# Substitutions in a nanobody modelled against a phytohormone-binding protein

Target, a phytohormone-binding protein-like sequence from Pentapetalae, possibly a single domain: MVKEIKTEAKVSVGIEALWKALAKDVASVTPKVIPNLVKNVEVTEGDGGIGTVFLFNFGSDVPKMSYQKEKIVELDEAVHKIGLQVIEGGHLNFGFSSYKTTFQLTPIQEEERFIMLRCV

Starting nanobody (VHH): QVQLVESGGGSVQAGGSLRLSCAASGSISSLGIKAWFRQAPGKGREGVAVIYGGAYYYDAVKGRFTISQDNAKNTLYLQMNSLKPEDTAMYYCAANEFDSLHGVIKMNVFAQYWGQGTQVTVSS

Predicted starting complex, target first:
């Protein structure tokens, strides 16, 4: 069964800054955001384009989930769209047969807005 | 859609305690990620505590602060004990409806909902 959850968030940050944080700096985790949840993120394959694989290593406080690998399976710089598929660990060990997160950023006149699509 | 309103800030002497509240205008249990952030003068905004399946804390507050929620009251809490002058900051609650890993690690940039903040001042 495929389940899609679509949510929309409005943020007061420029679309290029959001896109950089989301799609260019995927492996950069500021040490101060949530260090005990995500220990680090490594690029294990690729150069930032489609097919790039990220290894999320979880902190010692996370029970029963030590890592998750995600692959970029959609990337469109012109429309600010990125899709990330879990390929190993994480959600796949917790009852999901598949797990994909898609981000779509859409500018608005006063503020920027994005729509996230998630397929399970 | 969901509005977040912080309260409970104020001035306190070092060693004291405060409890911050974050009232949500909708169901807090349907929010996949709930967090407290803080921003001290001249510094960037940093994560303090987060609920994402479990509760996780920034090392500087671990053992002193406790994040919790009351689903019946749609309220997120931060209990702050043994306060230090370096805890002085504007405290914000934040939340995302989605429970994506990217949503939690980038929450300081693109959280769906932010409160307006409540000031905590700890004097020596």
């Amino acid at each position: 069964m495929v389940k899609e959850i679509k949510t929309e968030a409005k943020v007061s940050v420029g679309i290029e800054a959001l896109w950089k944080a989301l799609a260019k700096d995927v492996a950069s985790v500021t040490p101060k955001v949530i260090p005990n949840l995500v220990k680090n993120v490594e690029v294990t394959e690729g150069d930032g384009g489609i097919g790039t694989v990220f290894l999320f290593n979880f902190g010692s406080d996370v029970p029963k989930m030590s890592y998750q690998k995600e692959k970029i399976v959609e990337l469109d710089e012109a429309v600010h769209k990125i899709g990330l598929q879990v390929i190993e660990g994480g959600h796949l060990n917790f009852g999901f047969s598949s797990y994909k997160t898609t981000f779509q950023l859409t500018p608005i006149q006063e503020e920027e807005r994005f729509i996230m699509l998630r397929c399970v | 859609q969901v509005q977040l309103v912080e309260s409970g800030g104020g001035s306190v002497q070092a060693g004291g305690s405060l409890r911050l509240s974050c009232a949500a205008s909708g169901s807090i249990s349907s929010l996949g990620i709930k967090a407290w952030f803080r921003q001290a003068p001249g510094k960037g905004r940093e994560g303090v505590a987060v609920i994402y399946g479990g509760a996780y804390y920034y090392d500087a507050v671990k053992g002193r602060f406790t994040i919790s929620q009351d689903n019946a009251k749609n309220t997120l809490y931060l209990q702050m004990n043994s306060l230090k002058p370096e805890d002085t900051a504007m405290y914000y609650c934040a939340a995302n409806e989605f429970d994506s890993l990217h949503g939690v690690i980038k929450m300081n940039v693109f959280a769906q909902y932010w409160g307006q903040g409540t000031q905590v001042t700890v004097s020596s």

In the starting model, the nanobody's CDR3 loop lies against a largely hydrophobic surface formed by the target's helices (L18, A21, L22, V29) and strands (F56, F58, L84, F103), with the acidic E70 alongside. CDR2 meets the target loop carrying N36 and L37. Both chains are numbered sequentially, without an antibody numbering scheme, and every substitution is in the nanobody. All structures and outcomes here are computed predictions, and no binding has been measured.

## F98N/I105V/K106F/F110M

This CDR3 design comes out far ahead of the start in the prediction and becomes the running best. Binder K106 hydrogen-bonds to the target backbone at D25 and S28, whereas F106 packs against helical A21, L22 and V29, a plausible home for a nonpolar ring. Binder M110 meets target F103 and F114, V105 settles on target T30 and V33, and N98 gives up packing on target M116.

The pose also shifts, and binder D99 and S100 gain hydrogen bonds to target Y99. No single substitution can be credited.

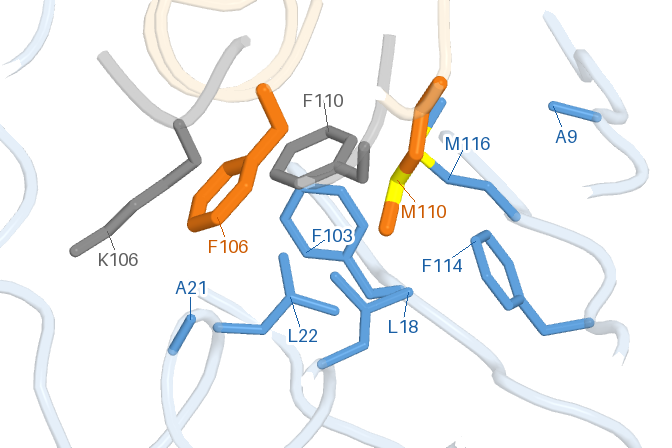
F110M and K106F near target L18, A21, L22 and F103, with old side chains gray, new ones orange and target residues blue. Dashes in these pictures mark polar contacts in a single prediction; only those that persist from model to model count as bonds in the text.

## N98W/H102N

N98W/H102N is expected to hurt considerably, so the running best stands. Binder W98 adds packing on target T7, M116 and R118. However, binder H102 fits among target F56, L84, T101 and F103 while hydrogen-bonding to E70, and N102 retains only F103. Histidine offers both a flat ring and polar nitrogens, and losing that combination may outweigh the new tryptophan contacts.

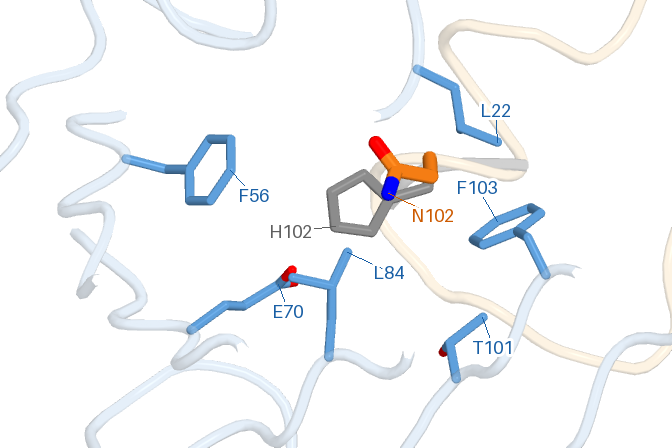
H102N among target F56, E70, L84, T101 and F103.

## Y56V/V109L

This pair is far superior by the score and joins the running best. In CDR2, Y56 rests on target L37 and V62, while the smaller V56 fits against I34, N36 and L37. Around it, binder Y52, Y58 and D59 gain hydrogen bonds to target H91, the V33 backbone and N36, respectively.

Binder L109 only grazes target V11, V13 and L18, where valine packed on V11. The contacts suggest that a compact residue lets CDR2 seat better, although neither substitution is tested alone.

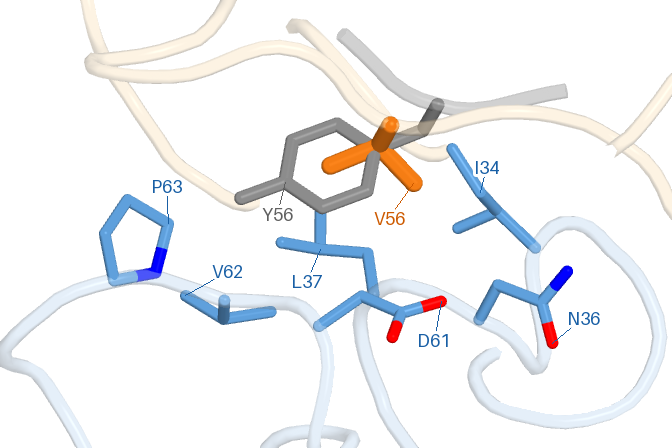
Y56V beside target I34, N36, L37 and V62.

## V50A/Y52L/D99R/S100D

This design falls far behind in the prediction and is dropped. The model cannot place it reliably, so its contacts are unknown. In the running best, binder V50 only brushes target I34, but Y52 hydrogen-bonds to target H91, and binder D99 and S100 bond to target Y99 and T101. Removing a hydroxyl, reversing a charge and adding another could disrupt this polar network.

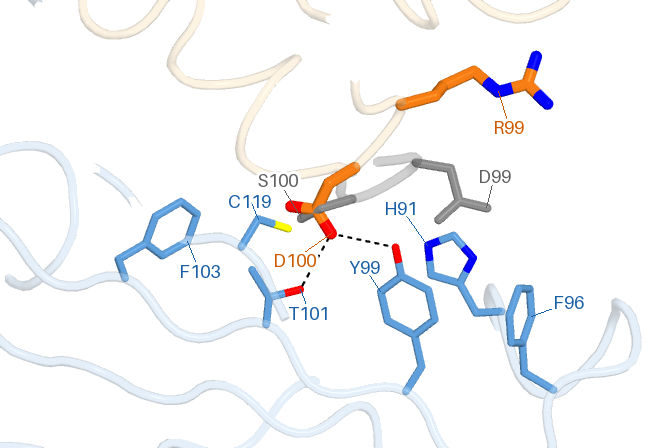
S100D and D99R with target H91, F96, Y99 and T101.

## Y57R/F106Y

Y57R/F106Y is predicted to weaken binding sharply and is not kept. Binder Y106 hydrogen-bonds to the target A21 backbone and still packs on L22, but no longer on A21. In CDR2, R57 loses the backbone hydrogen bond to target N36 and scarcely reaches D61, while binder Y58 and D59 also lose their hydrogen bonds. Either a hydroxyl in nonpolar surroundings or the loosened CDR2 could be responsible.

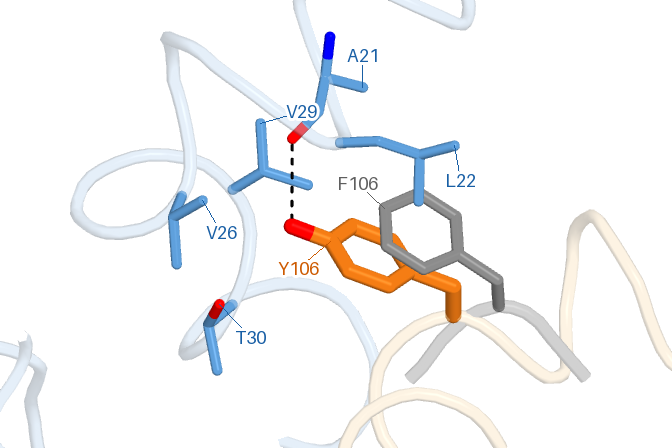
F106Y near target A21, L22 and V29.

## Y52F/E97N/D99L/H102A

This design is inferior by the score, leaving the running best unchanged. Binder F52 packs on target L37 and M65 but cannot form the hydroxyl bond to H91. Binder L99 keeps its backbone bonds and packs on target F96 and Y99, but loses the side-chain bond to Y99. Binder A102 reaches only target F103. A new hydrogen bond from binder N97 to target T7 apparently does not compensate.

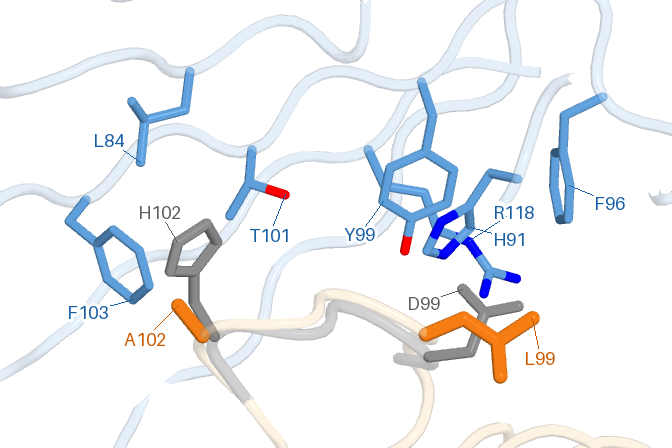
D99L and H102A with target H91, F96, Y99 and F103.

## Y58L/L101F

Y58L/L101F is expected to hurt badly and is discarded. Binder L101 fits among target L37, V38, F56 and F58. Phenylalanine keeps the aromatic partners and reaches H91, but leaves L37 and V38, suggesting that shape matters as well as hydrophobicity. Meanwhile, binder L58 loses tyrosine's packing on target I34 and its bond to the V33 backbone, and merely skims P35 and N36.

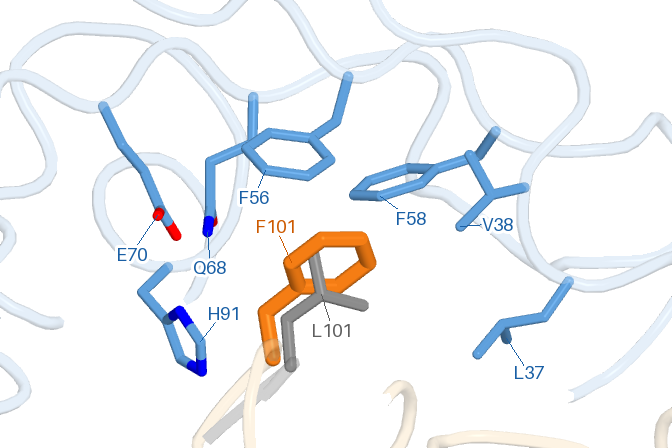
L101F among target L37, V38, F56, F58 and H91.

## N98F/V105Y/F106L/M110W

The prediction puts this design far behind, and none of it is retained. Binder L106 leaves target A21 and L22 for F103, and W110 leaves L18 and L22 to lie along T7, A9 and V11. Binder Y105 bonds to the target A21 backbone and packs on T30 and I34, while F98 meets target T7. The added bulk may prevent CDR3 from fitting against the helix that carries L22.

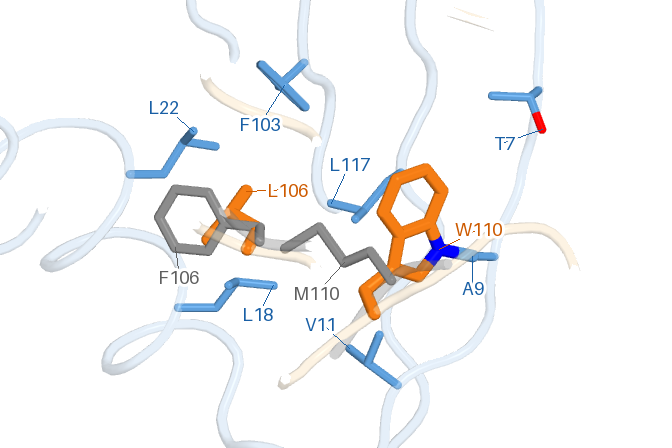
M110W and F106L with target T7, A9, V11, L22 and F103.

## V56N/Y58L/S100Q/H102R

This design is far inferior by the score and is set aside. No dependable pose emerges. The substitutions remove the binder side chains that pack on target I34 and put longer ones where S100 and H102 meet target T101 and E70. Arginine could in principle pair with E70, but nothing here shows that it fits.

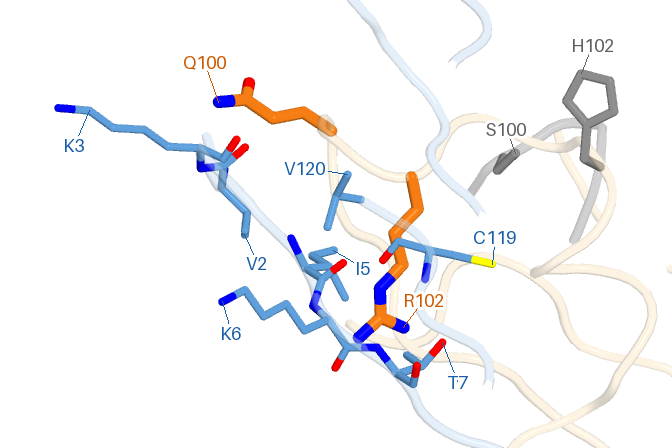
H102R and S100Q, with the variant laid onto the earlier design's pose and target I5, K6, T7 and C119 drawn.

## E97D/S100E

E97D/S100E is predicted to weaken binding, so the running best holds. Binder position 97 is peripheral, moving from a faint contact with target I5 to one with R118. Binder E100 preserves serine's hydrogen bonds to target Y99 and T101, but brings a negative charge close to target E70. Repulsion is a reasonable explanation, though binder Y52 and Y58 also lose hydrogen bonds.

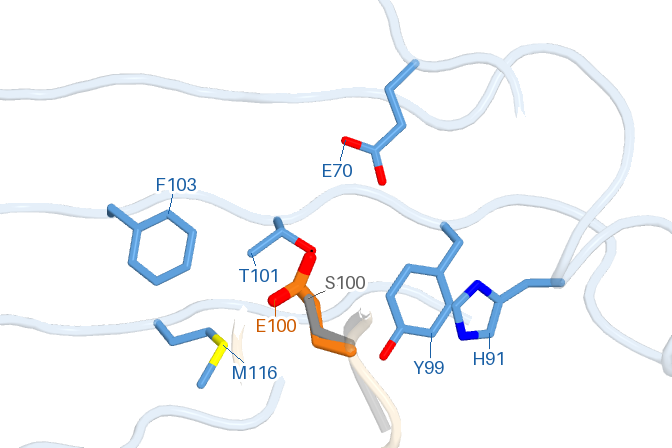
S100E near target E70, Y99 and T101.

## Y52F/S100G

This design comes out behind in the prediction and is not adopted. Binder F52 packs on target L37 and H91 without hydrogen-bonding. Binder G100 keeps the backbone bond to target Y99 but loses contact with T101. Both substitutions remove a bonding hydroxyl, which may explain the decline. Binder M110 also slips off target L18 and L22.

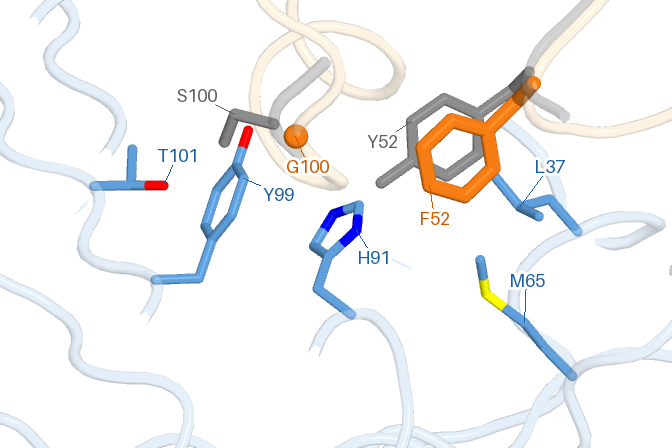
Y52F and S100G with target L37, H91, Y99 and T101.

## Y58M/D99E

Y58M/D99E is expected to hurt substantially and is not carried forward. Binder E99 preserves the charge and the backbone bonds, yet loses aspartate's side-chain bond and packing with target Y99, perhaps because it is too long. Binder M58 rests on target P35 instead of engaging V33 and I34. Nearby, binder V56 also loses its contact with I34.

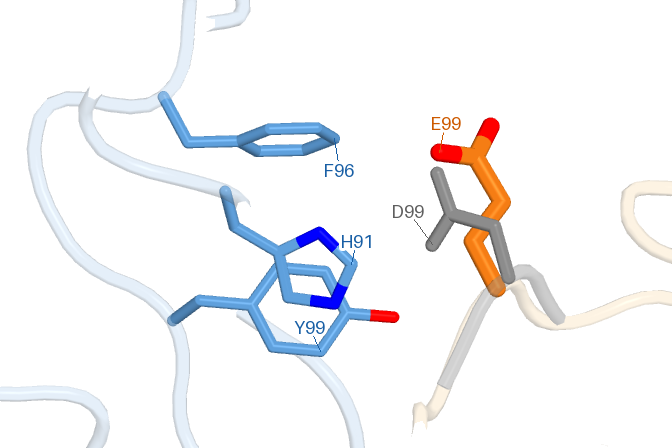
D99E beside target H91, F96 and Y99.

## D59N/F106W

This design is about level in the prediction, and the running best stays. Binder N59 hydrogen-bonds to target N36 just as aspartate does, suggesting that the charge is dispensable. Binder W106 keeps target A21 and L22 and extends to L18, V29 and F103. Broader packing brings no net gain, possibly because binder M110 loses target L22 and binder Y58 loses its hydrogen bond.

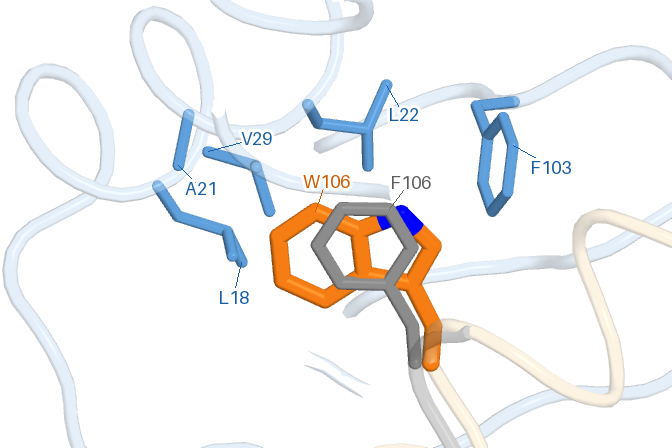
F106W among target L18, A21, L22, V29 and F103.

## V56F/Q112K

V56F/Q112K is predicted to weaken binding greatly and is rejected. Binder K112 packs on target T7 as glutamine does. Binder F56 keeps target N36 and L37 but trades I34 for V62, resembling the original tyrosine. The hydrogen bonds from binder Y52, Y58 and D59 disappear, supporting the inference that a large ring here unseats CDR2.

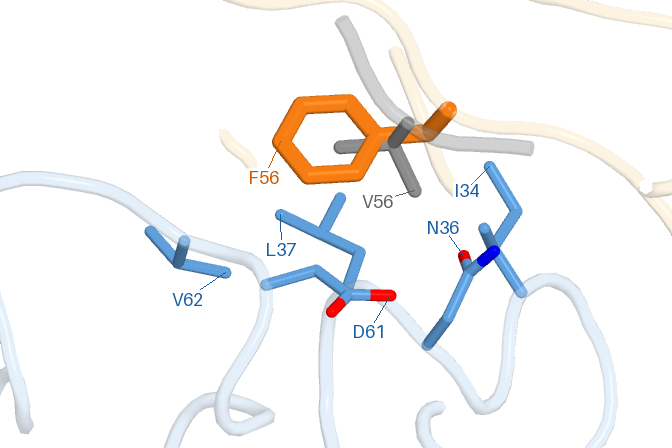
V56F beside target I34, N36, L37 and V62.

## N98S/L101I/F106G/L109M

This design is far inferior by the score and leaves the running best in place. Binder G106 has no stable target contact, vacating the surface at A21 and L22. Binder I101 retains target L37, V38 and F58 but loses F56. Binder S98 and M109 remain marginal, like the residues they replace. Lost hydrophobic packing is the likeliest cause.

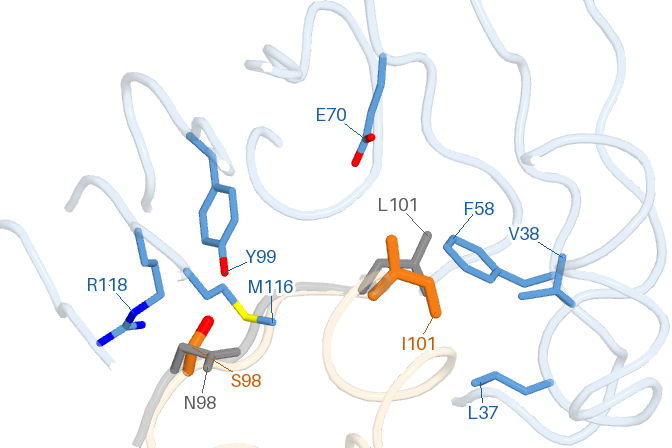
L101I and N98S with target L37, V38, F58, Y99 and M116.

## The best design

The best design overall carries Y56V/F98N/I105V/K106F/V109L/F110M. It is far ahead of the start, and its predicted interface is confident.

Final sequence: QVQLVESGGGSVQAGGSLRLSCAASGSISSLGIKAWFRQAPGKGREGVAVIYGGAVYYDAVKGRFTISQDNAKNTLYLQMNSLKPEDTAMYYCAANENDSLHGVVFMNLMAQYWGQGTQVTVSS

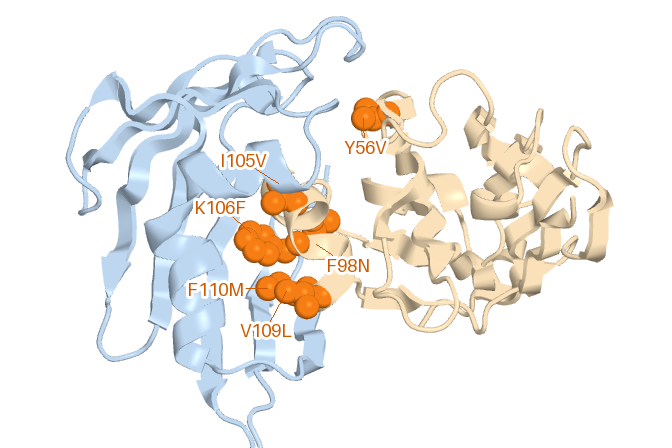
The final complex, with the target pale blue, the binder pale orange and side chains that differ from the start as orange spheres.

## What the predictions favor

Because the substitutions come in groups, preferences at individual positions are inferences. The predictions favor a well-fitted hydrophobic CDR3: leucine at 101 against target L37, V38, F56 and F58, valine at 105 against T30 and V33, phenylalanine or tryptophan at 106 against A21 and L22, and methionine at 110 against A9, L18 and L22.

The polar contacts appear to need particular sizes. Binder D99 and S100 suit target Y99 and T101, while H102 combines ring packing with a bond to target E70. In CDR2, the predictions favor compact valine at 56, tyrosine at 52 and 58, the backbone bond from 57 to target N36, and aspartate or asparagine at 59.

They disfavor designs with a large ring at binder 56, an acid at 100 near target E70, a replaced H102, a non-aromatic 106, or added bulk at 105 and 110 together.